The target was an HPr-rel-A system PqqD family protein from Sphingomonadales.

Target sequence: MIQKYRAAPKDDLIWHDLDSMTLIFHRPSGITHMLADPVPAIIEVMEDAPLSAAEIASRLTASFDVEAGADSENIVLARMEELLALGLVSRVSG

Starting binder sequence: SDEDKEILELLKMGGKMITTDPEKARKFQKELRKILKEVEEAGYDEDSIKKAVKKVKKLIKKIFN

This is the structural model for those sequences.
């Protein structure tokens, strides 16, 4: 079974784009998080459906014209752990 | 002006910064704290808020360009 993730509900998040940084206010926690590129894109690609880390990495590499692989998936996984700890993403049982 | 006030309020509620480059995060957070202190000392008037938001945008470009 491949682990999938989902973004926090849209209604829980207030976004402000400041060039290469996104401010995300998380209503339930009352905390503003500061996400540098490409981290906001990790959340954005999950807008419509839960995705695995490999699927997220693939979508990011397609957007940024770089090779997908273990390195890009590992980068996504590391950021995912931070986003999970902050409540900005959650795990989905599938 | 209203957008600038909203951005500043969000920055004041700041938590963790997530980035692929922790050294840039430390530098940004250090400079951000100085900017927030300056606007606090000025009393959050409209001119100081506008200046603070402008400084933050320049800082983002400088560090994460």
């Amino acid at each position: 079974m491949i682990q999938k993730y989902r973004a926090a509900p849209k209604d829980d998040l207030i976004w402000h784009d400041l060039d290469s940084m996104t401010l995300i206010f998380h209503r339930p926690s009352g905390i503003t998080h500061m996400l540098a590129d490409p981290v906001p894109a990790i959340i954005e690609v999950m807008e419509d459906a839960p995705l695995s880390a490999a699927e997220i990495a693939s979508r990011l590499t397609a957007s940024f014209d770089v090779e997908a692989g273990a390195d890009s998936e590992n980068i996504v996984l590391a950021r995912m752990e931070e986003l999970l700890a902050l409540g900005l993403v959650s795990r989905v049982s599938g | 002006s209203d957008e600038d006030k909203e951005i500043l309020e969000l920055l004041k509620m700041g938590g963790k910064m997530i980035t692929t480059d922790p050294e840039k995060a430390r530098k940004f957070q250090k400079e951000l704290r100085k900017i927030l202190k300056e606007v606090e000392e000025a009393g959050y008037d409209e001119d100081s808020i506008k200046k603070a938001v402008k400084k933050v945008k320049k800082l983002i470009k400088k560090i994460f360009n």

All structures and binding effects described here were predicted by computation, not measured in a laboratory.

## Round 1: position 14

For the binder edit Gly14 to Arg, the model predicted improved binding. Gly14, in the loop before the binder's strand, had only grazed target Thr32, whereas arginine packed against target Met34. Binder Leu10 also gained packing on target Thr32, although binder Lys16 lost a backbone hydrogen bond to target Met34. Replacing glycine probably added contact surface and restrained the loop. This design became the incumbent, the best so far and the basis for further edits.

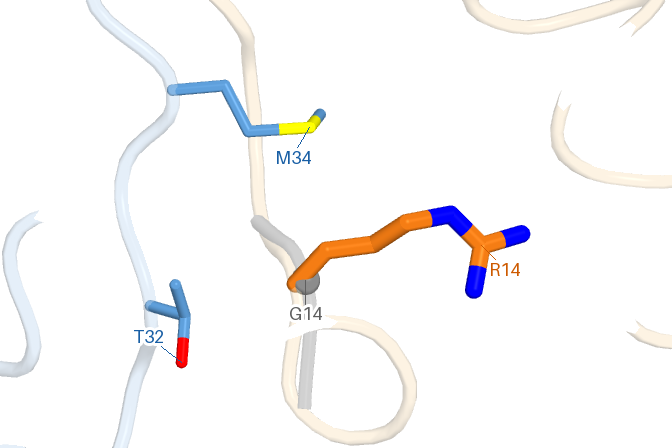
Gly14 to Arg beside target Thr32 and Met34, with the old side chain gray, the new one orange and target residues blue. The close-ups each come from a single predicted structure, whose polar contacts are dashed; the text counts only contacts that most of the models share.

## Round 2: positions 15 and 18

Put simply, Gly15 to Asp with Ile18 to Val was predicted to make the binder stick less tightly. Both positions lay in the strand. Asp15 lost glycine's backbone hydrogen bond to target Thr32 and rested on target Ile31, a nonpolar partner ill suited to a carboxylate. Val18 touched target Leu35 but gave up the backbone bond to target Ala36 and packing on target Val39 and Leu83. Either edit could have been responsible, and neither was kept.

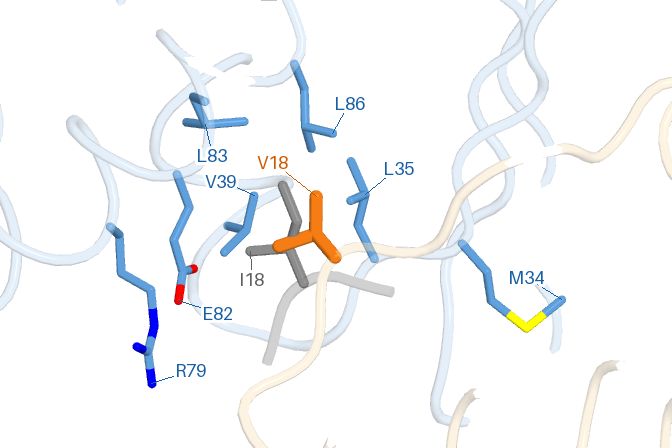
Ile18 to Val among target Met34, Leu35, Val39, Glu82, Leu83 and Leu86.

## Round 3: positions 11 and 18

Leu11 to His with Ile18 to Val was predicted to make the design bind far worse. Leu11, in the first helix, had packed on target Leu23, and a polar histidine may have suited that contact poorly. The variant could not be placed reliably on the target, however, so no new contacts could be read. The incumbent stood.

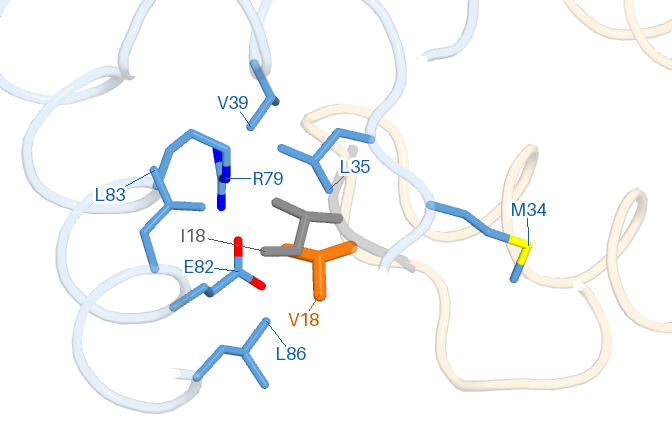
Ile18 to Val near target Met34, Val39 and Leu86, with the variant laid onto the earlier design's pose.

## Round 4: position 18

Assessing Ile18 to Val alone suggested essentially unchanged binding. Valine preserved the backbone bonds to target Met34 and Ala36, trading packing on target Leu83 and Leu86 for Leu35. Both side chains are β-branched and suit a strand. The edit was not adopted, but it implied that the two preceding losses came from Asp15 and His11, alone or in combination with valine.

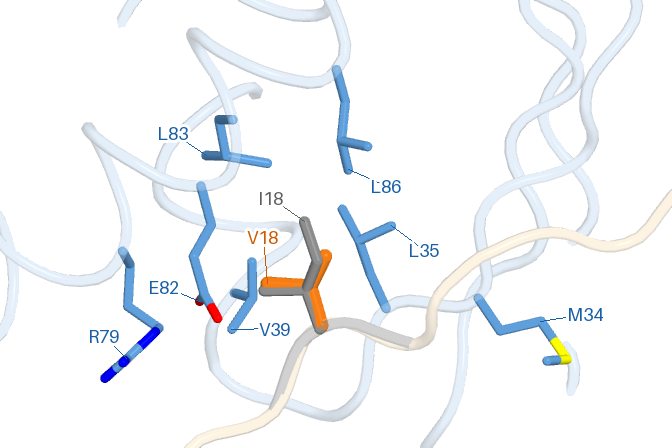
Ile18 to Val with target Met34, Leu35, Val39, Leu83 and Leu86.

## Round 5: positions 17 and 60

The predicted affinity with Met17 to Leu and Ile60 to Val exceeded the incumbent's. In the strand, Leu17 retained methionine's packing on target Met21 and Met34. In the third helix, Val60 stayed on target Met21 but released target Leu18, which binder Lys57 now touched. The more compact side chains may have fitted this nonpolar surface better, though their contributions could not be separated. Both were carried forward.

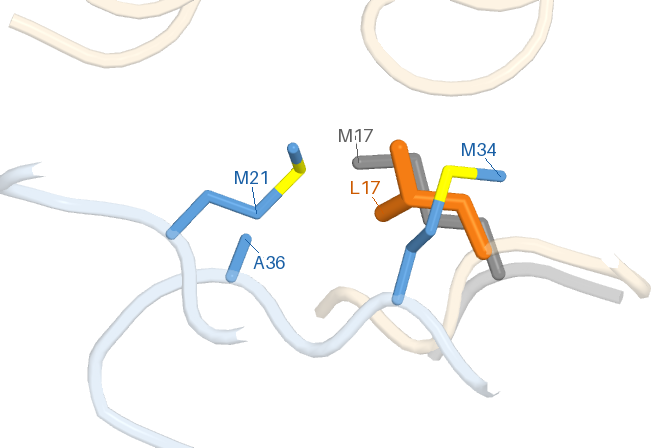
Met17 to Leu beside target Met21, Met34 and Ala36.

## Round 6: position 19

For Thr19 to Leu, the model returned severely impaired binding. Thr19, in the loop after the strand, had lain at the fringe of target Ala36, Val39 and Arg79, and leucine found no stable partner. Farther away, binder Met13 lost its backbone bond to target Thr32, and binder Leu10 shifted from target His16 and Thr32 to Leu23. Threonine may have supported the loop shape that positioned the strand, and it was retained.

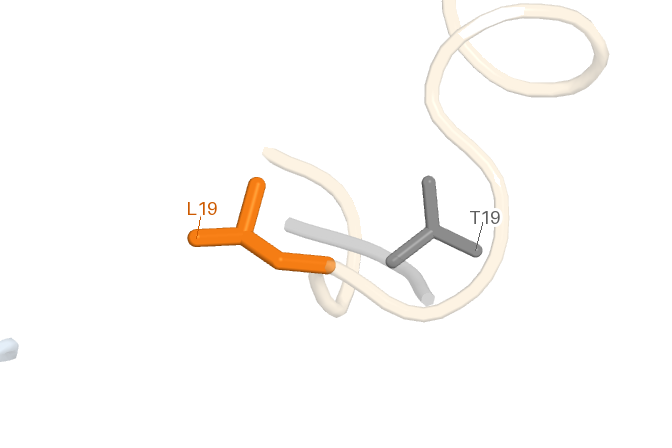
Thr19 to Leu, with the old binder laid onto the new pose and no target residue close enough to draw.

## Round 7: positions 18 and 19

In short, Ile18 to Val with Thr19 to Asn was expected to loosen the binder's hold. Asn19 hydrogen-bonded to the backbone of target Asp37 and packed on target Arg79, while Val18 lost target Leu86. Binder Glu6 and Leu10 both lost packing on target His16. Since valine had been neutral earlier, replacing threonine was the likelier cause, despite the new hydrogen bond. Both edits were discarded.

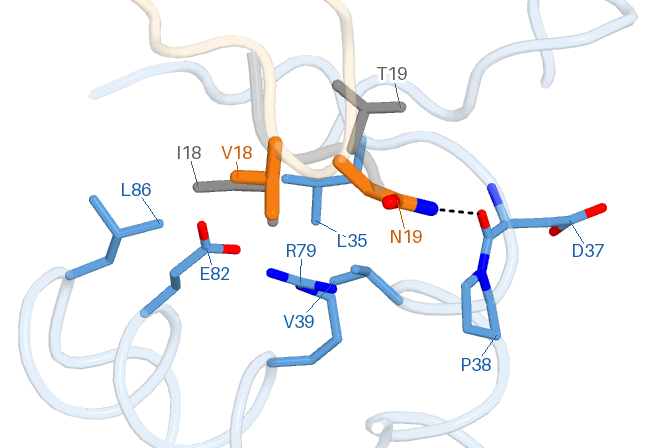
Ile18 to Val and Thr19 to Asn near target Leu35, Asp37, Arg79 and Leu86.

## Round 8: position 29

Gln29 to Val was marked as binding worse in the prediction. This second-helix glutamine had only brushed target Met34, and valine made no lasting contact. Binder Lys16 even gained a salt bridge to target Glu82, so the contacts did not explain the decline. Valine's low helix propensity may have contributed. The incumbent remained.

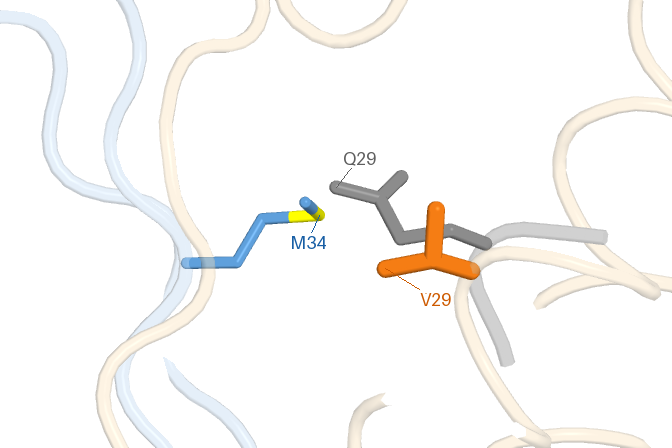
Gln29 to Val near target Met34.

## Round 9: position 57

Evaluating Lys57 to Arg suggested about the same binding. Both residues packed from the third helix onto target Leu18, presumably through the hydrocarbon stretch they share. Lysine was kept.

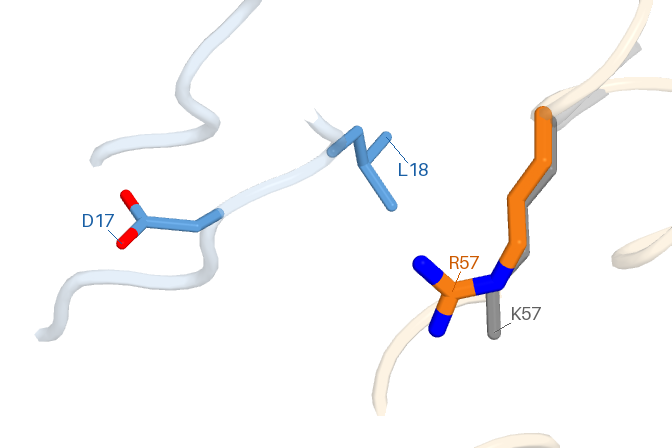
Lys57 to Arg beside target Asp17 and Leu18.

## Round 10: positions 17 and 20

The computed affinity with Leu17 to Phe and Thr20 to Val trailed far behind the incumbent's. Phe17 lost leucine's packing on target Met21 and Met34, and Val20, in the loop, lost threonine's faint contact with target Arg79. The backbone bond to target Thr32 passed from binder Met13 to Lys16. A rigid ring may have been too bulky at position 17, but the loop edit could also have mattered. Neither was retained.

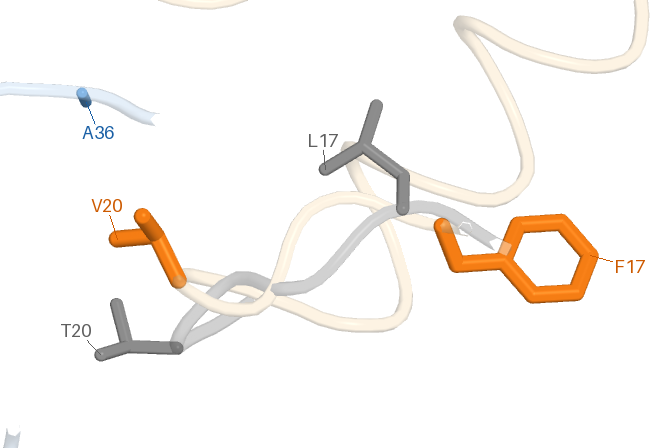
Leu17 to Phe and Thr20 to Val near target Ala36, with the old binder laid onto the new pose.

## Round 11: positions 17 and 29

The model's result for Leu17 to Asp with Gln29 to Tyr was impaired binding. The binder shifted on the target, taking position 17 away from target Met21 and Met34 and onto Ile31, while Tyr29 had no consistent contact. Burying a charge against two methionines would be costly, which might explain the movement, although tyrosine's part was unresolved. The incumbent was unchanged.

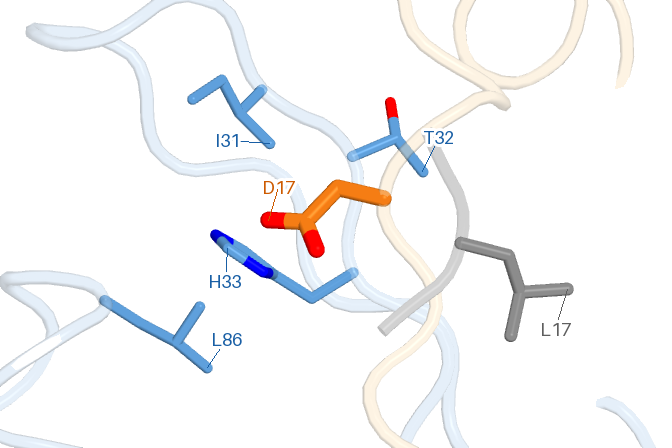
Leu17 to Asp near target Ile31, Thr32, His33 and Leu86, with the old binder laid onto the new pose.

## Round 12: positions 15 and 18

Simply stated, Gly15 to Ile with Ile18 to Val was predicted to make the binder stick more tightly. Ile15 packed on target Thr32 and Met34, and binder Arg14 now made a backbone bond to target Thr32 as positions 13 and 15 lost theirs. Val18 retained its backbone bond to target Met34 and packing on target Leu35, but shed its other contacts.

Valine's earlier neutrality pointed to Ile15, though that edit was never tried alone. Unlike aspartate, isoleucine favors strands and could cover the nonpolar surface here. Both edits entered the incumbent.

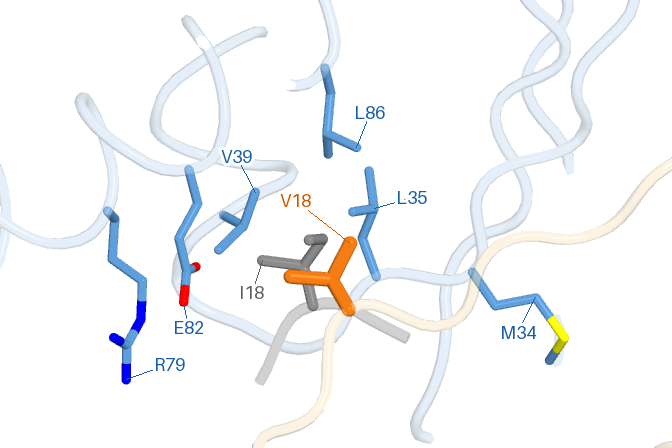
Ile18 to Val with target Met34, Leu35, Val39, Glu82 and Leu86.

## Round 13: positions 56 and 64

Val56 to Leu with Phe64 to Tyr, both in the third helix, was forecast to make the design bind worse. Leu56 reached target Leu18, which valine had not steadily touched, and Tyr64 remained on target Met21, but binder Ile15 lost target Met34. Extra bulk at 56 or the hydroxyl at 64 may have disturbed the fit. The pair was dropped.

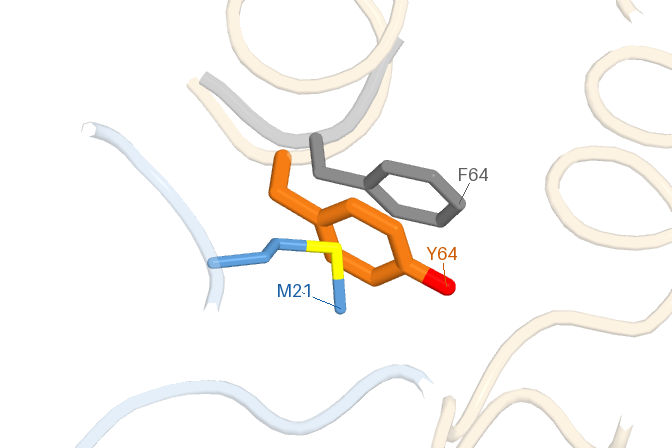
Phe64 to Tyr beside target Met21.

## Round 14: positions 6 and 16

Modelling Glu6 to Ile with Lys16 to Arg suggested poorer binding. In the first helix, Ile6 still packed on target His16 but could not form glutamate's hydrogen bond to it. In the strand, Arg16 preserved lysine's backbone bonds to target Thr32 and Met34 and packing on target Ile31, adding target Leu86. The lost hydrogen bond was a plausible but unisolated cause. The incumbent stayed.

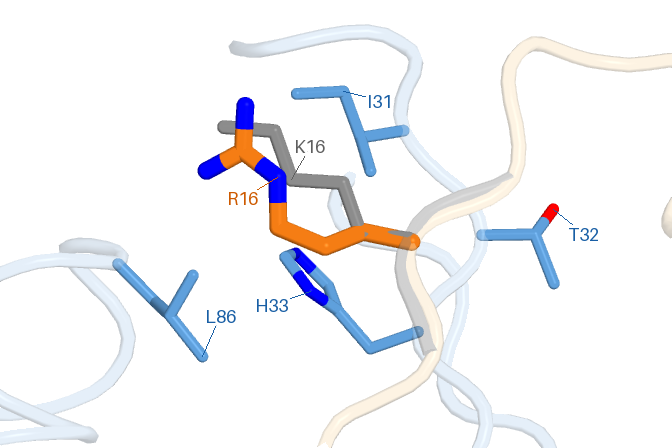
Lys16 to Arg beside target Ile31, Thr32, His33 and Leu86.

## Round 15: position 56

The predicted affinity conferred by Val56 to Ala surpassed the incumbent's. Although smaller, alanine packed on target Leu18, as did binder Leu11 and Val60, and Val60 also reached target Asp19. Binder Ile7, Leu10 and Phe64 each lost some packing. A small, helix-favoring residue apparently let the third helix settle closer around target Leu18. The edit was carried forward.

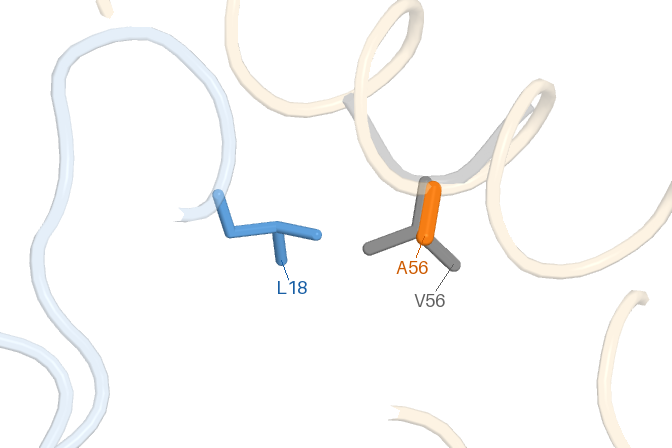
Val56 to Ala beside target Leu18.

## Round 16: position 57

For Lys57 to Arg on this newer incumbent, the model predicted essentially unaltered binding. Arginine again matched lysine's packing on target Leu18. Binder Ala56 lost that contact and binder Lys61 lost a salt bridge to target Asp19, with no evident net cost. Lysine remained.

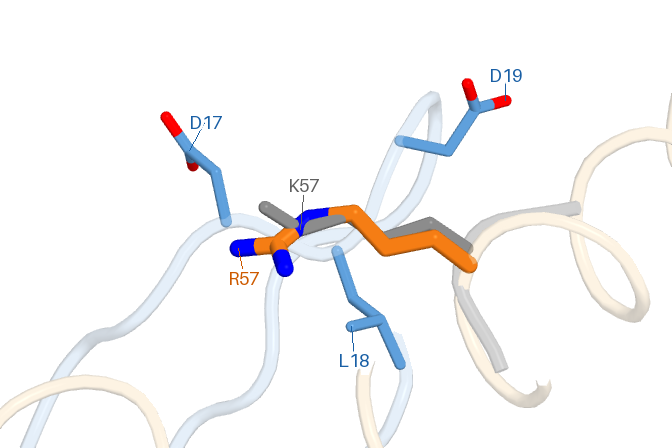
Lys57 to Arg near target Asp17, Leu18 and Asp19.

## Round 17: positions 18 and 56

In plain terms, Val18 to Ile with Ala56 to Met was expected to make the binder stick far less tightly. Ile18 still packed on target Leu35 and Leu86 but lost the backbone bond to target Met34. Met56 touched target Leu18, while binder Leu11 and Val60 lost it. Since isoleucine had served earlier at 18, crowding by methionine seemed the likelier cause, consistent with round 13. Neither edit was kept.

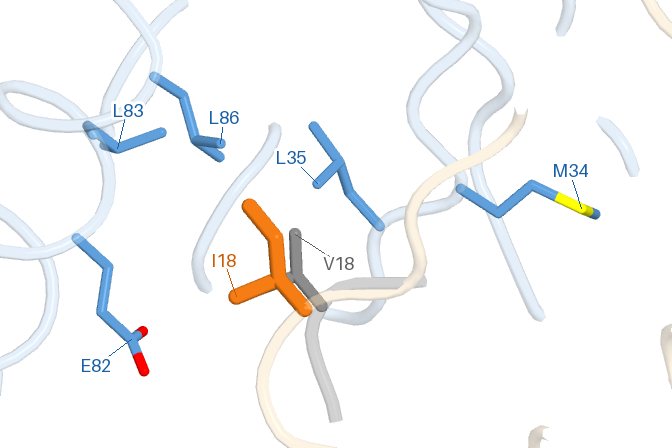
Val18 to Ile among target Met34, Leu35, Glu82, Leu83 and Leu86.

## Round 18: position 14

Arg14 to Glu was predicted to make the design bind little differently. Glutamate maintained the loop's backbone bond to target Thr32 and added packing on target Ile31. Tolerance of this charge reversal suggested that the gain in round 1 owed more to replacing glycine than to positive charge. Arginine was retained.

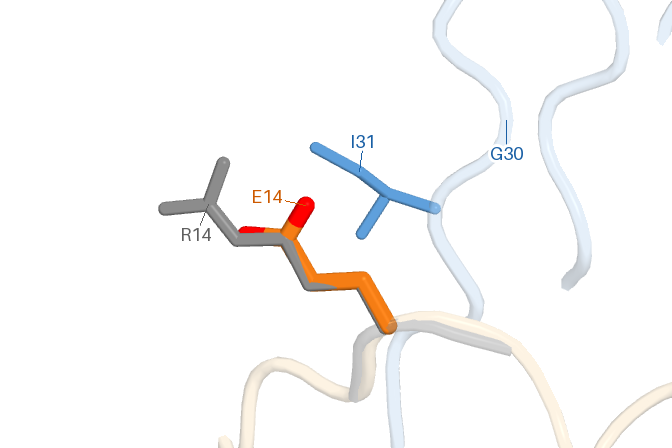
Arg14 to Glu beside target Gly30 and Ile31.

## What the target favored

The best design came from round 15 and carried Gly14 to Arg, Gly15 to Ile, Met17 to Leu, Ile18 to Val, Val56 to Ala and Ile60 to Val. It was predicted to bind far better than the start, with a confidently modelled interface.

Final binder sequence: SDEDKEILELLKMRIKLVTTDPEKARKFQKELRKILKEVEEAGYDEDSIKKAVKKAKKLVKKIFN

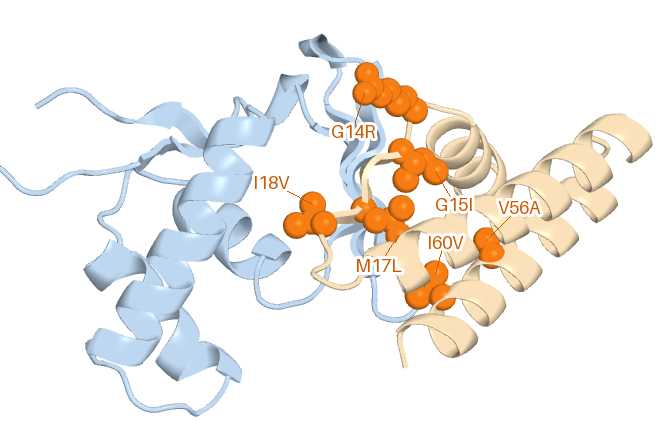
The whole final complex, with the target pale blue, the binder pale orange and side chains that differ from the start as orange spheres.

The predictions favored a binder whose residues 14, 16 and 18 made backbone hydrogen bonds to target Thr32 and Met34. Around that pairing they favored aliphatic side chains: Ile15 and Leu17 on target Met34, and valine or isoleucine at 18 on target Leu35 and Leu86. Position 14 accepted either charge.

The helices completed the interface. Binder Leu10 and Leu11 covered target Leu23, with Leu10 also on target Phe25, and binder Glu6 hydrogen-bonded to target His16. Target Leu18 was best accommodated by small residues at binder positions 56 and 60, with lysine or arginine at 57. Nearby, binder Lys61 and Asn65 offered polar partners to target Asp19.

The predictions disfavored replacing binder Thr19 with leucine or Gln29 with valine, although both original residues scarcely touched the target. Less certainly, because the evidence came from paired edits, they argued against aspartate at 15 or 17, phenylalanine at 17, histidine at 11, isoleucine at 6 and bulky residues at 56.